# A helical minibinder against serine O-acetyltransferase

The target was serine O-acetyltransferase from Bacteroidota: MITSQAIQKYLSENFANTLFKLDLEIIETLNTEKINHLLNSDYKRYYTTEFDFSKIKYFRGLLATFFYRISRELYLNHKENEALEYSSLGALLTSIELYYSAEIGEAFKINHGAGTVVGARSKIGNHVLLHQNVTLGEKNGRPTLKDNVIVYPGAVIVGEITVGEHSIIGANTFLDKNLPPHSIFTK

The starting design was a 90-residue minibinder: GLYGKLRLVKQFIKDVVDEIEEVQDYLAAAEGKDPKEAENARETIKDDKKVYHEMRRMMHKVRKQIKDAGGEVSKADDEQEGKDLKVVNR

The predicted pose of the binder on its target:
Amino acid sequence: MITSQAIQKYLSENFANTLFKLDLEIIETLNTEKINHLLNSDYKRYYTTEFDFSKIKYFRGLLATFFYRISRELYLNHKENEALEYSSLGALLTSIELYYSAEIGEAFKINHGAGTVVGARSKIGNHVLLHQNVTLGEKNGRPTLKDNVIVYPGAVIVGEITVGEHSIIGANTFLDKNLPPHSIFTK
Amino acid sequence: GLYGKLRLVKQFIKDVVDEIEEVQDYLAAAEGKDPKEAENARETIKDDKKVYHEMRRMMHKVRKQIKDAGGEVSKADDEQEGKDLKVVNR
Repeated sequence: MITSQAIQKYLSENFANTLFKLDLEIIETLNTEKINHLLNSDYKRYYTTEFDFSKIKYFRGLLATFFYRISRELYLNHKENEALEYSSLGALLTSIELYYSAEIGEAFKINHGAGTVVGARSKIGNHVLLHQNVTLGEKNGRPTLKDNVIVYPGAVIVGEITVGEHSIIGANTFLDKNLPPHSIFTK
Repeated sequence: GLYGKLRLVKQFIKDVVDEIEEVQDYLAAAEGKDPKEAENARETIKDDKKVYHEMRRMMHKVRKQIKDAGGEVSKADDEQEGKDLKVVNR
């Protein structure tokens, strides 16, 4: 079980001397049960072993998601200044930008990940897989990716569109229209 | 086009089957030694199998579309699917 104290210990031991000032005490104010569930669900996408903080660093996608989960909960608790510190550190460490106002479902995975941006207010369902250099961005609204969507490297997905569940978005594509469930979108 | 879609879904199928095989090997090593890690591995395999079968369905839909348009599909793909199913059903 991942406790607030375990999160605080991990953060204080590994990230105390960074450009960003992480408020560690505020972690105790967050919904620990929710964070524990989400962190374990994300971890299982990378490892079959029990959750181990020391292993997060070996997958930049998992490390980025760890900081996102904390920043998202801070944002939902009206602690936006604190959320910004956590989110910014995650982005600096990983070259992956997961904006804290984005909504991301459980069991999220990012393969490689460098250069990926999940823009503000984007919605991502459960068990989604993204790759490196993927952009979820603004074009008169923000995209929604339903459950089990897979996005290959370099895809750009913009606008107030919905990508239906189990769809596959091919590499280096540009998508600004709705896709029904089980779509395969290619160049 | 349809051949591009076929290539893309085949690529993902390969990735999923490779993951299933890797986790099956891990499960074999964990069985009888670490019940919790063996259980986690079985859950992962179960989830991956669901993804595999959905992708297999999507692949067959694309293959049918190619045939309906007068195109050809590879016999080597049928052989690979057989090998994949042996892994998945292991």

The site had two parts. Target loop residues I150, Y152, I168, G170 and I184 formed a largely hydrophobic patch, bordered by H166 and H182, while target residues K44 to E50 formed a more polar stretch running from a helix into a loop. The binder met both with its first two helices. All structures and binding outcomes here were computed by a structure prediction model; none was measured.

## Both ends of the interface

E54T, in helix 2, made the starting design far less likely to bind, by the model. The glutamate had rested against target H166 and H182 and hydrogen-bonded to the latter. A shorter side chain might have lost that bond, but the variant could not be placed reliably enough to tell. The start remained the current lead.

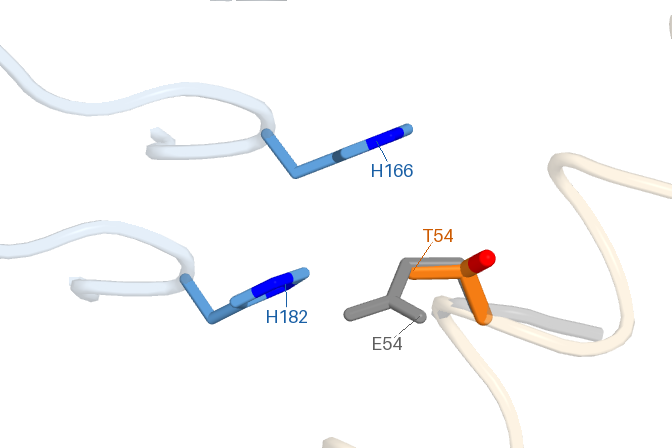
E54T laid onto the earlier design's pose, with the old side chain in gray, the new one in orange, and target H166 and H182 in blue. These views use one predicted model apiece and draw its polar contacts as dashes; the text follows the consensus of the predictions, so the two can differ.

With Q5K's reverse, K5Q, in helix 1 and T44K in helix 2, the K5Q/T44K design was predicted to be far more likely to bind. Glutamine 5 kept the lysine's contact with target I184 and added a hydrogen bond to its backbone. Binder T44 had only grazed target K44 and T48, whereas the longer lysine hydrogen-bonded to the backbone of target K44 and lay against T48. A salt bridge from binder E43 to target K44 was lost. The new backbone bonds plausibly outweighed it, though neither substitution could be credited alone. This design became the current lead.

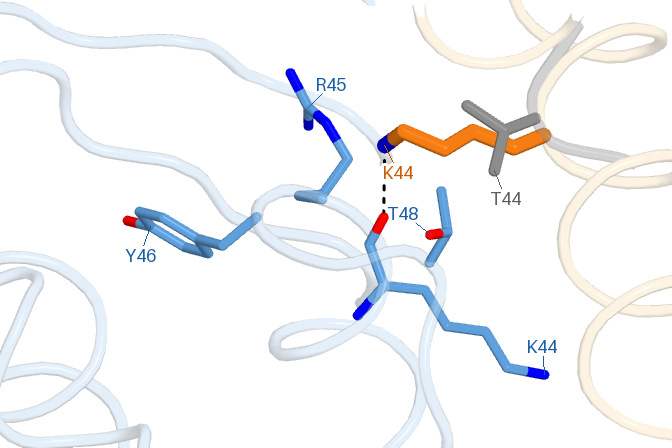
Binder T44K beside target K44, R45, Y46 and T48.

## Helix 1 and its neighbors

V23T left the modelled likelihood of binding about the same and was not kept. Valine had packed against target T48, which the similarly sized but more polar threonine only brushed, so that contact seemed to contribute little.

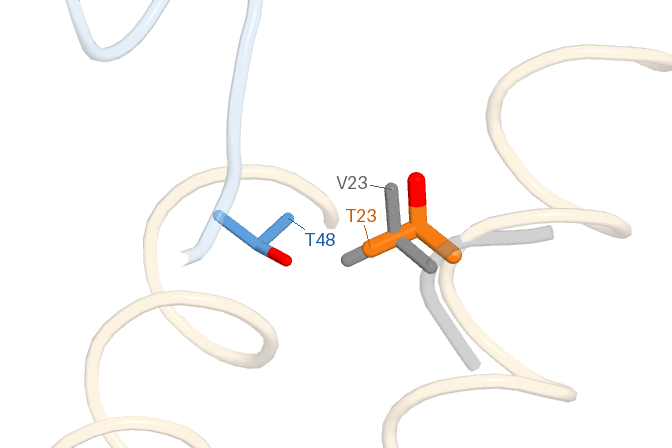
V23T next to target T48.

The model judged Q5L/L8M far less likely to bind than the current lead. Leucine at position 5 had no amide to offer the backbone of target I184, and methionine replaced a branched side chain seated among target Y152, I168, G170 and I184. Either could have hurt, and no dependable complex emerged to distinguish them.

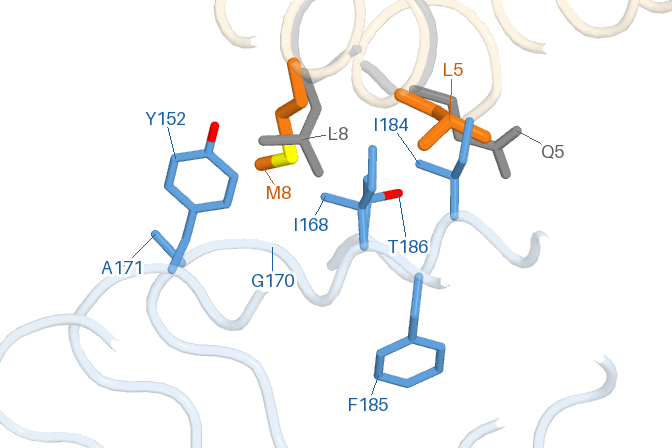
Q5L/L8M laid onto the earlier pose, near target Y152, I168, G170 and I184.

Q11M was about as likely to bind as the current lead, by the model. Methionine settled against target Y152, which glutamine had scarcely reached. Methionine generally suits an aromatic neighbor, but the added contact brought no evident benefit, and Q11 stayed.

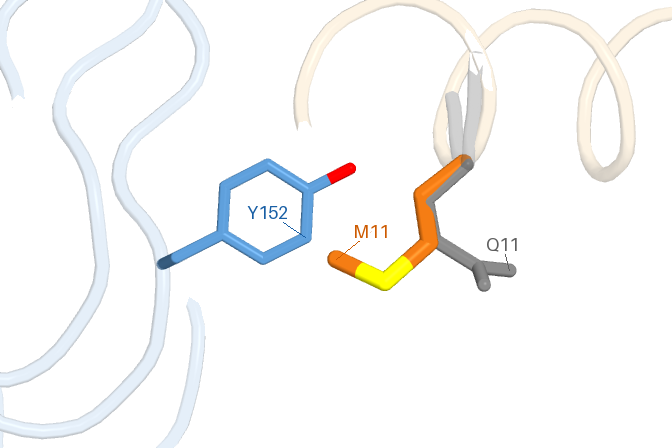
Q11M beside target Y152.

For Q5L/E19W, predicted binding became far less likely. The design again gave up the hydrogen bond to target I184, and it put a bulky indole where a glutamate had lightly touched target K109. Its position on the target was uncertain, leaving the share of each substitution unknown.

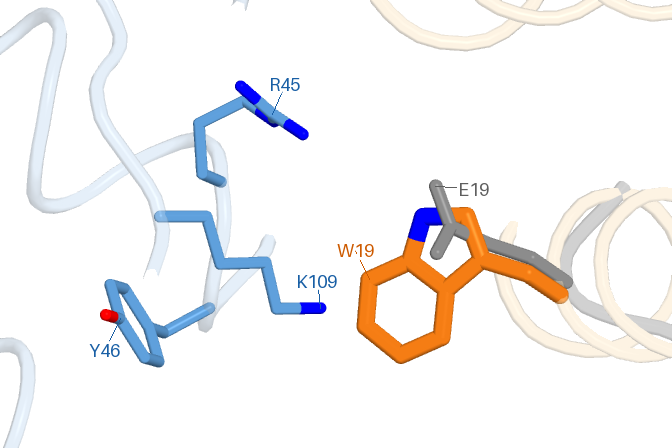
E19W superimposed on the earlier pose, with target R45, Y46 and K109.

## Helix 2 and the histidine border

K44E/M58Q was also far less likely to bind in the model, which found no convincing placement for it. Glutamate could not donate the hydrogen bond that binder K44 had made to the backbone of target K44. Glutamine, meanwhile, brought a polar amide to where M58 had lain against target I168, H182 and I184. Both were plausible causes.

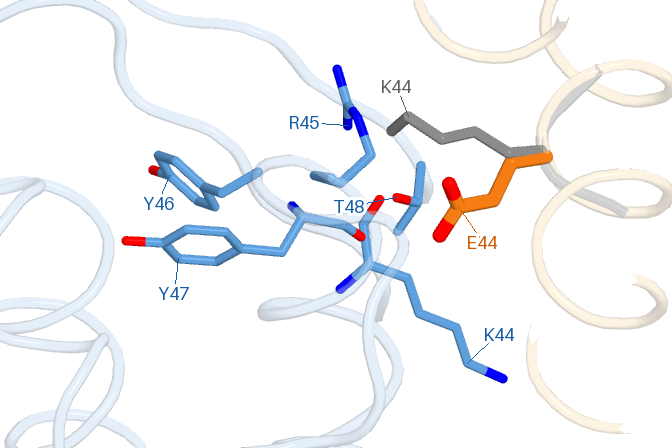
Binder K44E laid onto the earlier pose, alongside target residues K44 to T48.

By the model, E54N made binding less likely. Asparagine hydrogen-bonded to both target H166 and H182, where glutamate had bonded only to H182, but it no longer packed against H182. The extra hydrogen bond did not translate into a better design, and the contacts gave no clear reason for the decline.

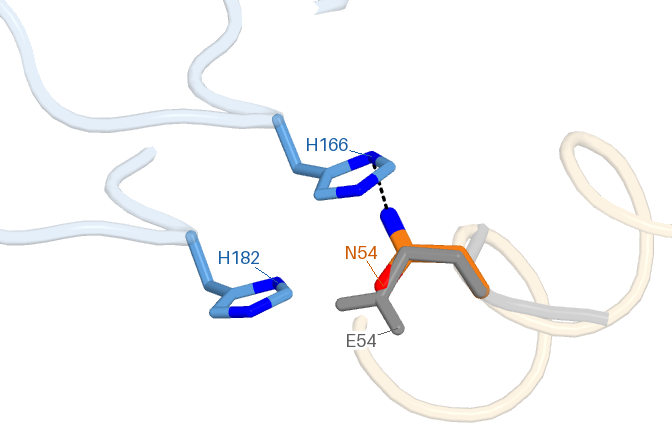
E54N with target H166 and H182.

The E19M/E54D design came out far less likely to bind in the prediction. It removed the negative charge near target K109 and shortened the acidic side chain that had reached target H182. Without a trustworthy structure, the loss could not be assigned to either substitution.

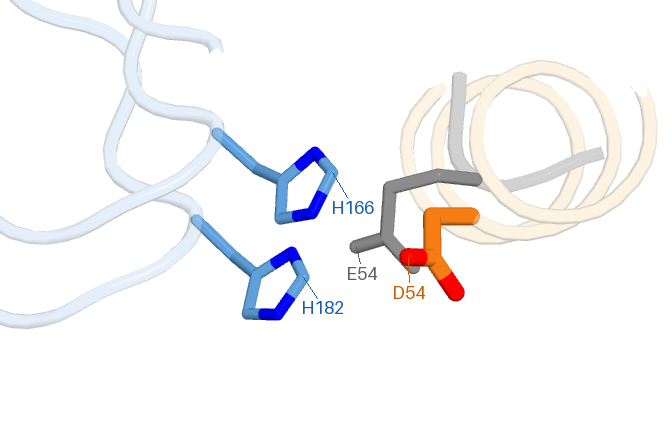
E54D beside target H166 and H182.

M58L alone was enough to make modelled binding far less likely. Leucine still touched target H182 but lost methionine's contacts with I168 and I184. Since both side chains are hydrophobic, the position probably depended on methionine's length and flexibility to reach the isoleucines.

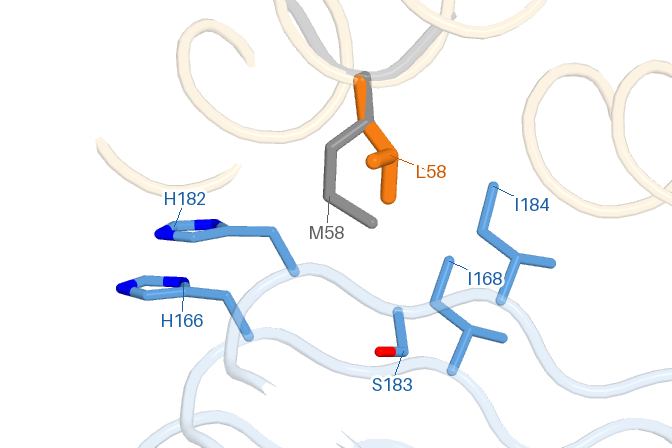
M58L among target H166, I168, H182 and I184.

## Around the hydrophobic patch

E19Y, in helix 1, left the design far less likely to bind, by the model, and without a well-defined binding mode. The glutamate's marginal contact with target K109 hardly explained so large an effect. Charge attraction may have mattered, which would fit the poor showing of the designs carrying tryptophan or methionine here.

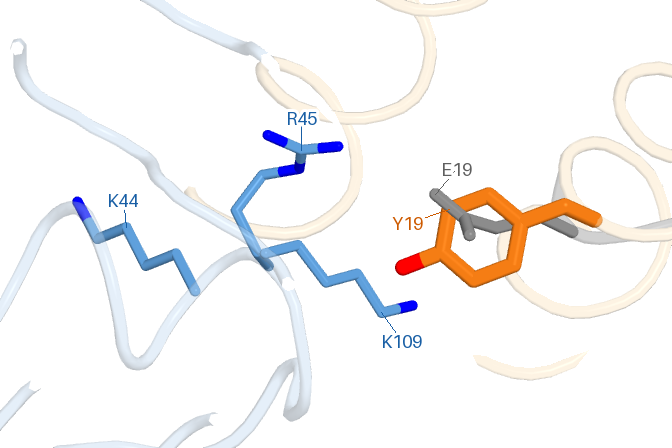
E19Y near target K44, R45 and K109.

The prediction for D15F/M58R was again that binding was far less likely. Binder D15 had only skimmed target Y152, and the complex was too uncertain to show whether phenylalanine could meet that ring. Arginine had the length for position 58 but brought a charge toward target I168 and I184, a probable mismatch that this pair did not isolate.

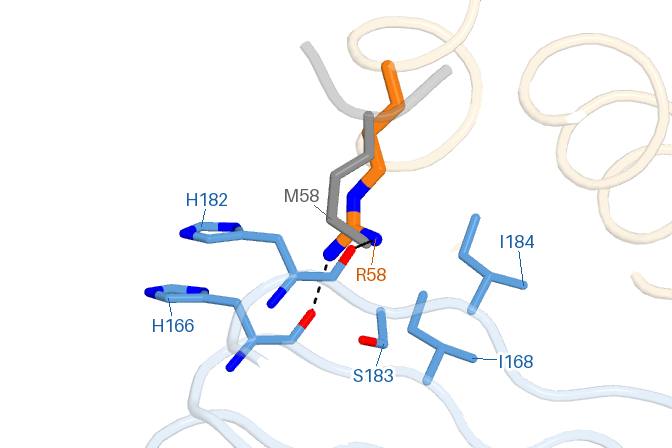
M58R with target H166, I168, H182 and I184.

On its own, Q5L made the design far less likely to bind, according to the model. No reliable pose remained, whereas glutamine had both packed against target I184 and bonded to its backbone. The position seemed to want a polar tip despite its hydrophobic neighbor. Q5L was thus sufficient to account for both earlier pairs containing it, so they said little about L8M or E19W.

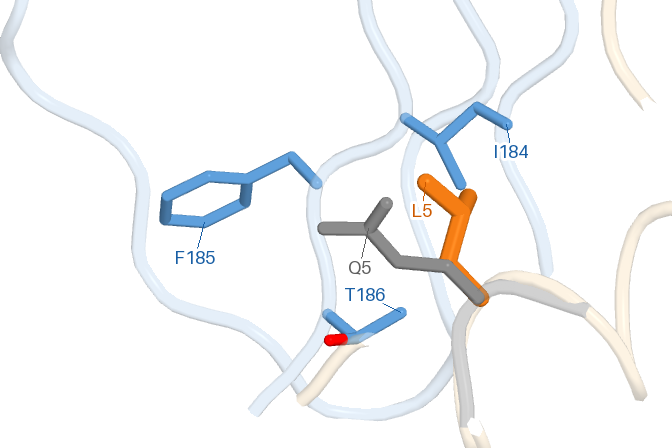
Q5L overlaid on the earlier pose, beside target I184, F185 and T186.

E54T, now made on the K5Q/T44K background, was more likely to bind, by the model, and became the current lead. Threonine kept the contact with target H166 while giving up both the packing and the hydrogen bond to H182, so the contacts did not explain the gain. The same substitution had badly hurt the starting design. Perhaps Q5 and K44 now held the binder well enough to make that bond dispensable.

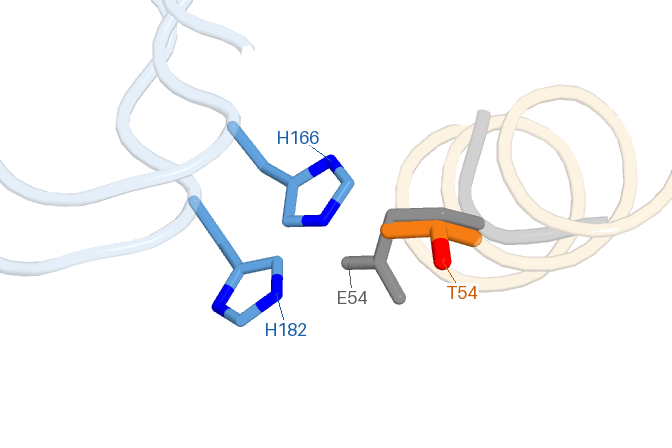
E54T next to target H166 and H182.

Against this new lead, D15T was predicted to be far less likely to bind. Aspartate had made glancing contact with target Y152, and threonine made no consistent contact with the target. That was a small visible change for a large loss, although a carboxylate may have been the better partner for the tyrosine hydroxyl.

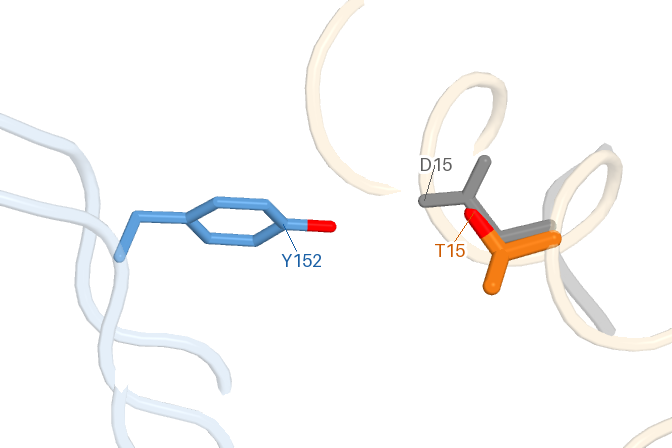
D15T beside target Y152.

## Facing target I168 and I184

M55H/V62F, both in helix 2, made binding far less likely in the model's estimate. M55 had lain against target H166 and I168, while V62 had only just reached I184. Rigid rings may have crowded this surface, but the model could not settle on a complex, and the two effects were not separated.

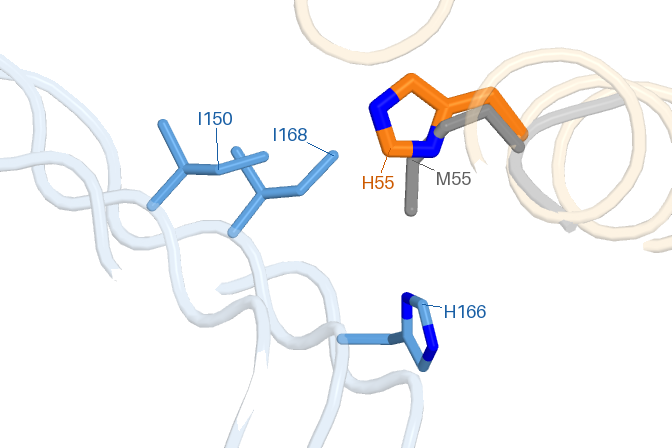
M55H laid onto the earlier pose, with target I150, H166 and I168.

With L8K, the design was computed to be far less likely to bind and had no dependable placement. In the current lead, the leucine was surrounded by target Y152, I168, G170, I184 and T186. Burying a charged amine in that mostly nonpolar setting was the likely cost.

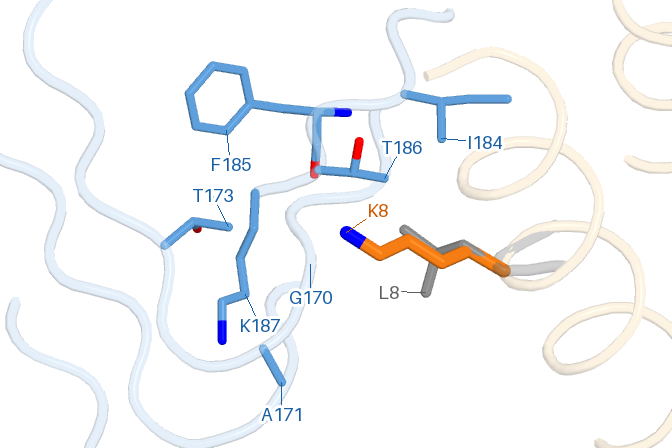
L8K superimposed on the earlier pose, near target G170, I184 and T186.

M55G made the design far more likely to bind, by the model, and was kept. Glycine gave up methionine's packing against target H166 and I168 and made no lasting contact of its own. The gains appeared elsewhere: binder D15 hydrogen-bonded to target Y152, and binder E37 both bonded to and packed against target T48, while binder V23 and K44 stopped packing on that threonine. Glycine usually destabilizes a helix, but removing the side chain may have let the binder settle differently across the site.

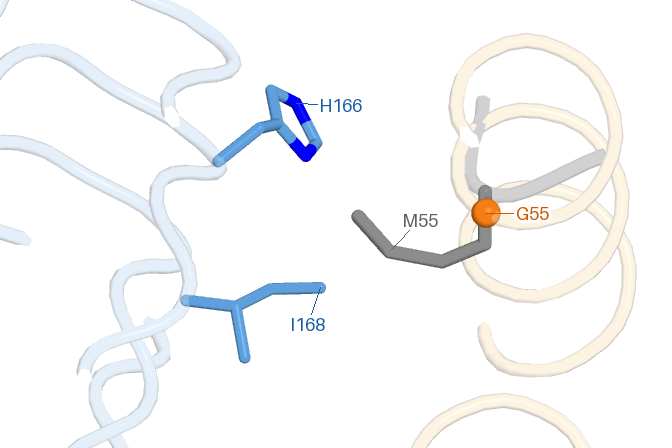
M55G beside target H166 and I168.

## The whole interface

The best design carried K5Q/T44K/E54T/M55G: GLYGQLRLVKQFIKDVVDEIEEVQDYLAAAEGKDPKEAENAREKIKDDKKVYHTGRRMMHKVRKQIKDAGGEVSKADDEQEGKDLKVVNR

By the model, it was far more likely to bind than the start, and its interface was predicted with confidence. Binder E19 formed a salt bridge with target K109, and binder K44 hydrogen-bonded to the backbones of target K44 and R45. Binder Q5 still lay against target I184, although its earlier hydrogen bond was no longer evident.

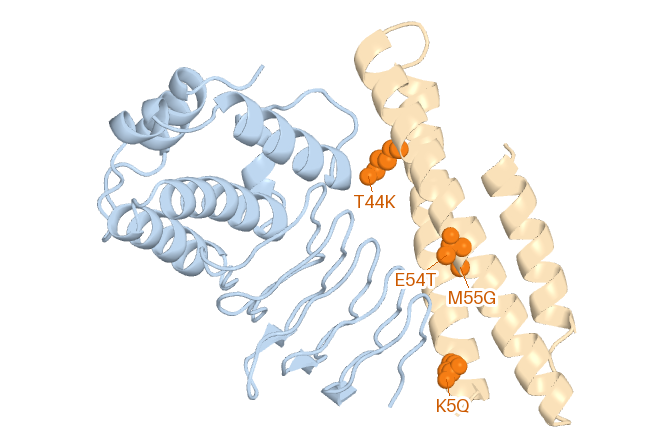
The whole final complex, with the target in pale blue, the binder in pale orange and the side chains that differ from the start as orange spheres.

The predictions favored a nonpolar center, with binder L8, V9 and F12 covering the patch around target I168 and a long, flexible M58 reaching target I168, H182 and I184. Around it they favored polar partners: glutamine at binder position 5, aspartate at 15 for target Y152, glutamate at 19 for target K109, and lysine at 44 for the target backbone. Binder Y26, K36, E37, N40 and A41 met target T48 to E50 but were never varied. Small residues were preferred at 54 and 55, though threonine at 54 helped only with Q5 and K44 in place.

The substitutions to avoid, on these predictions, were lysine at 8, leucine at 5 or 58, and replacement of the acids at 15 and 19, however slight their contacts first looked.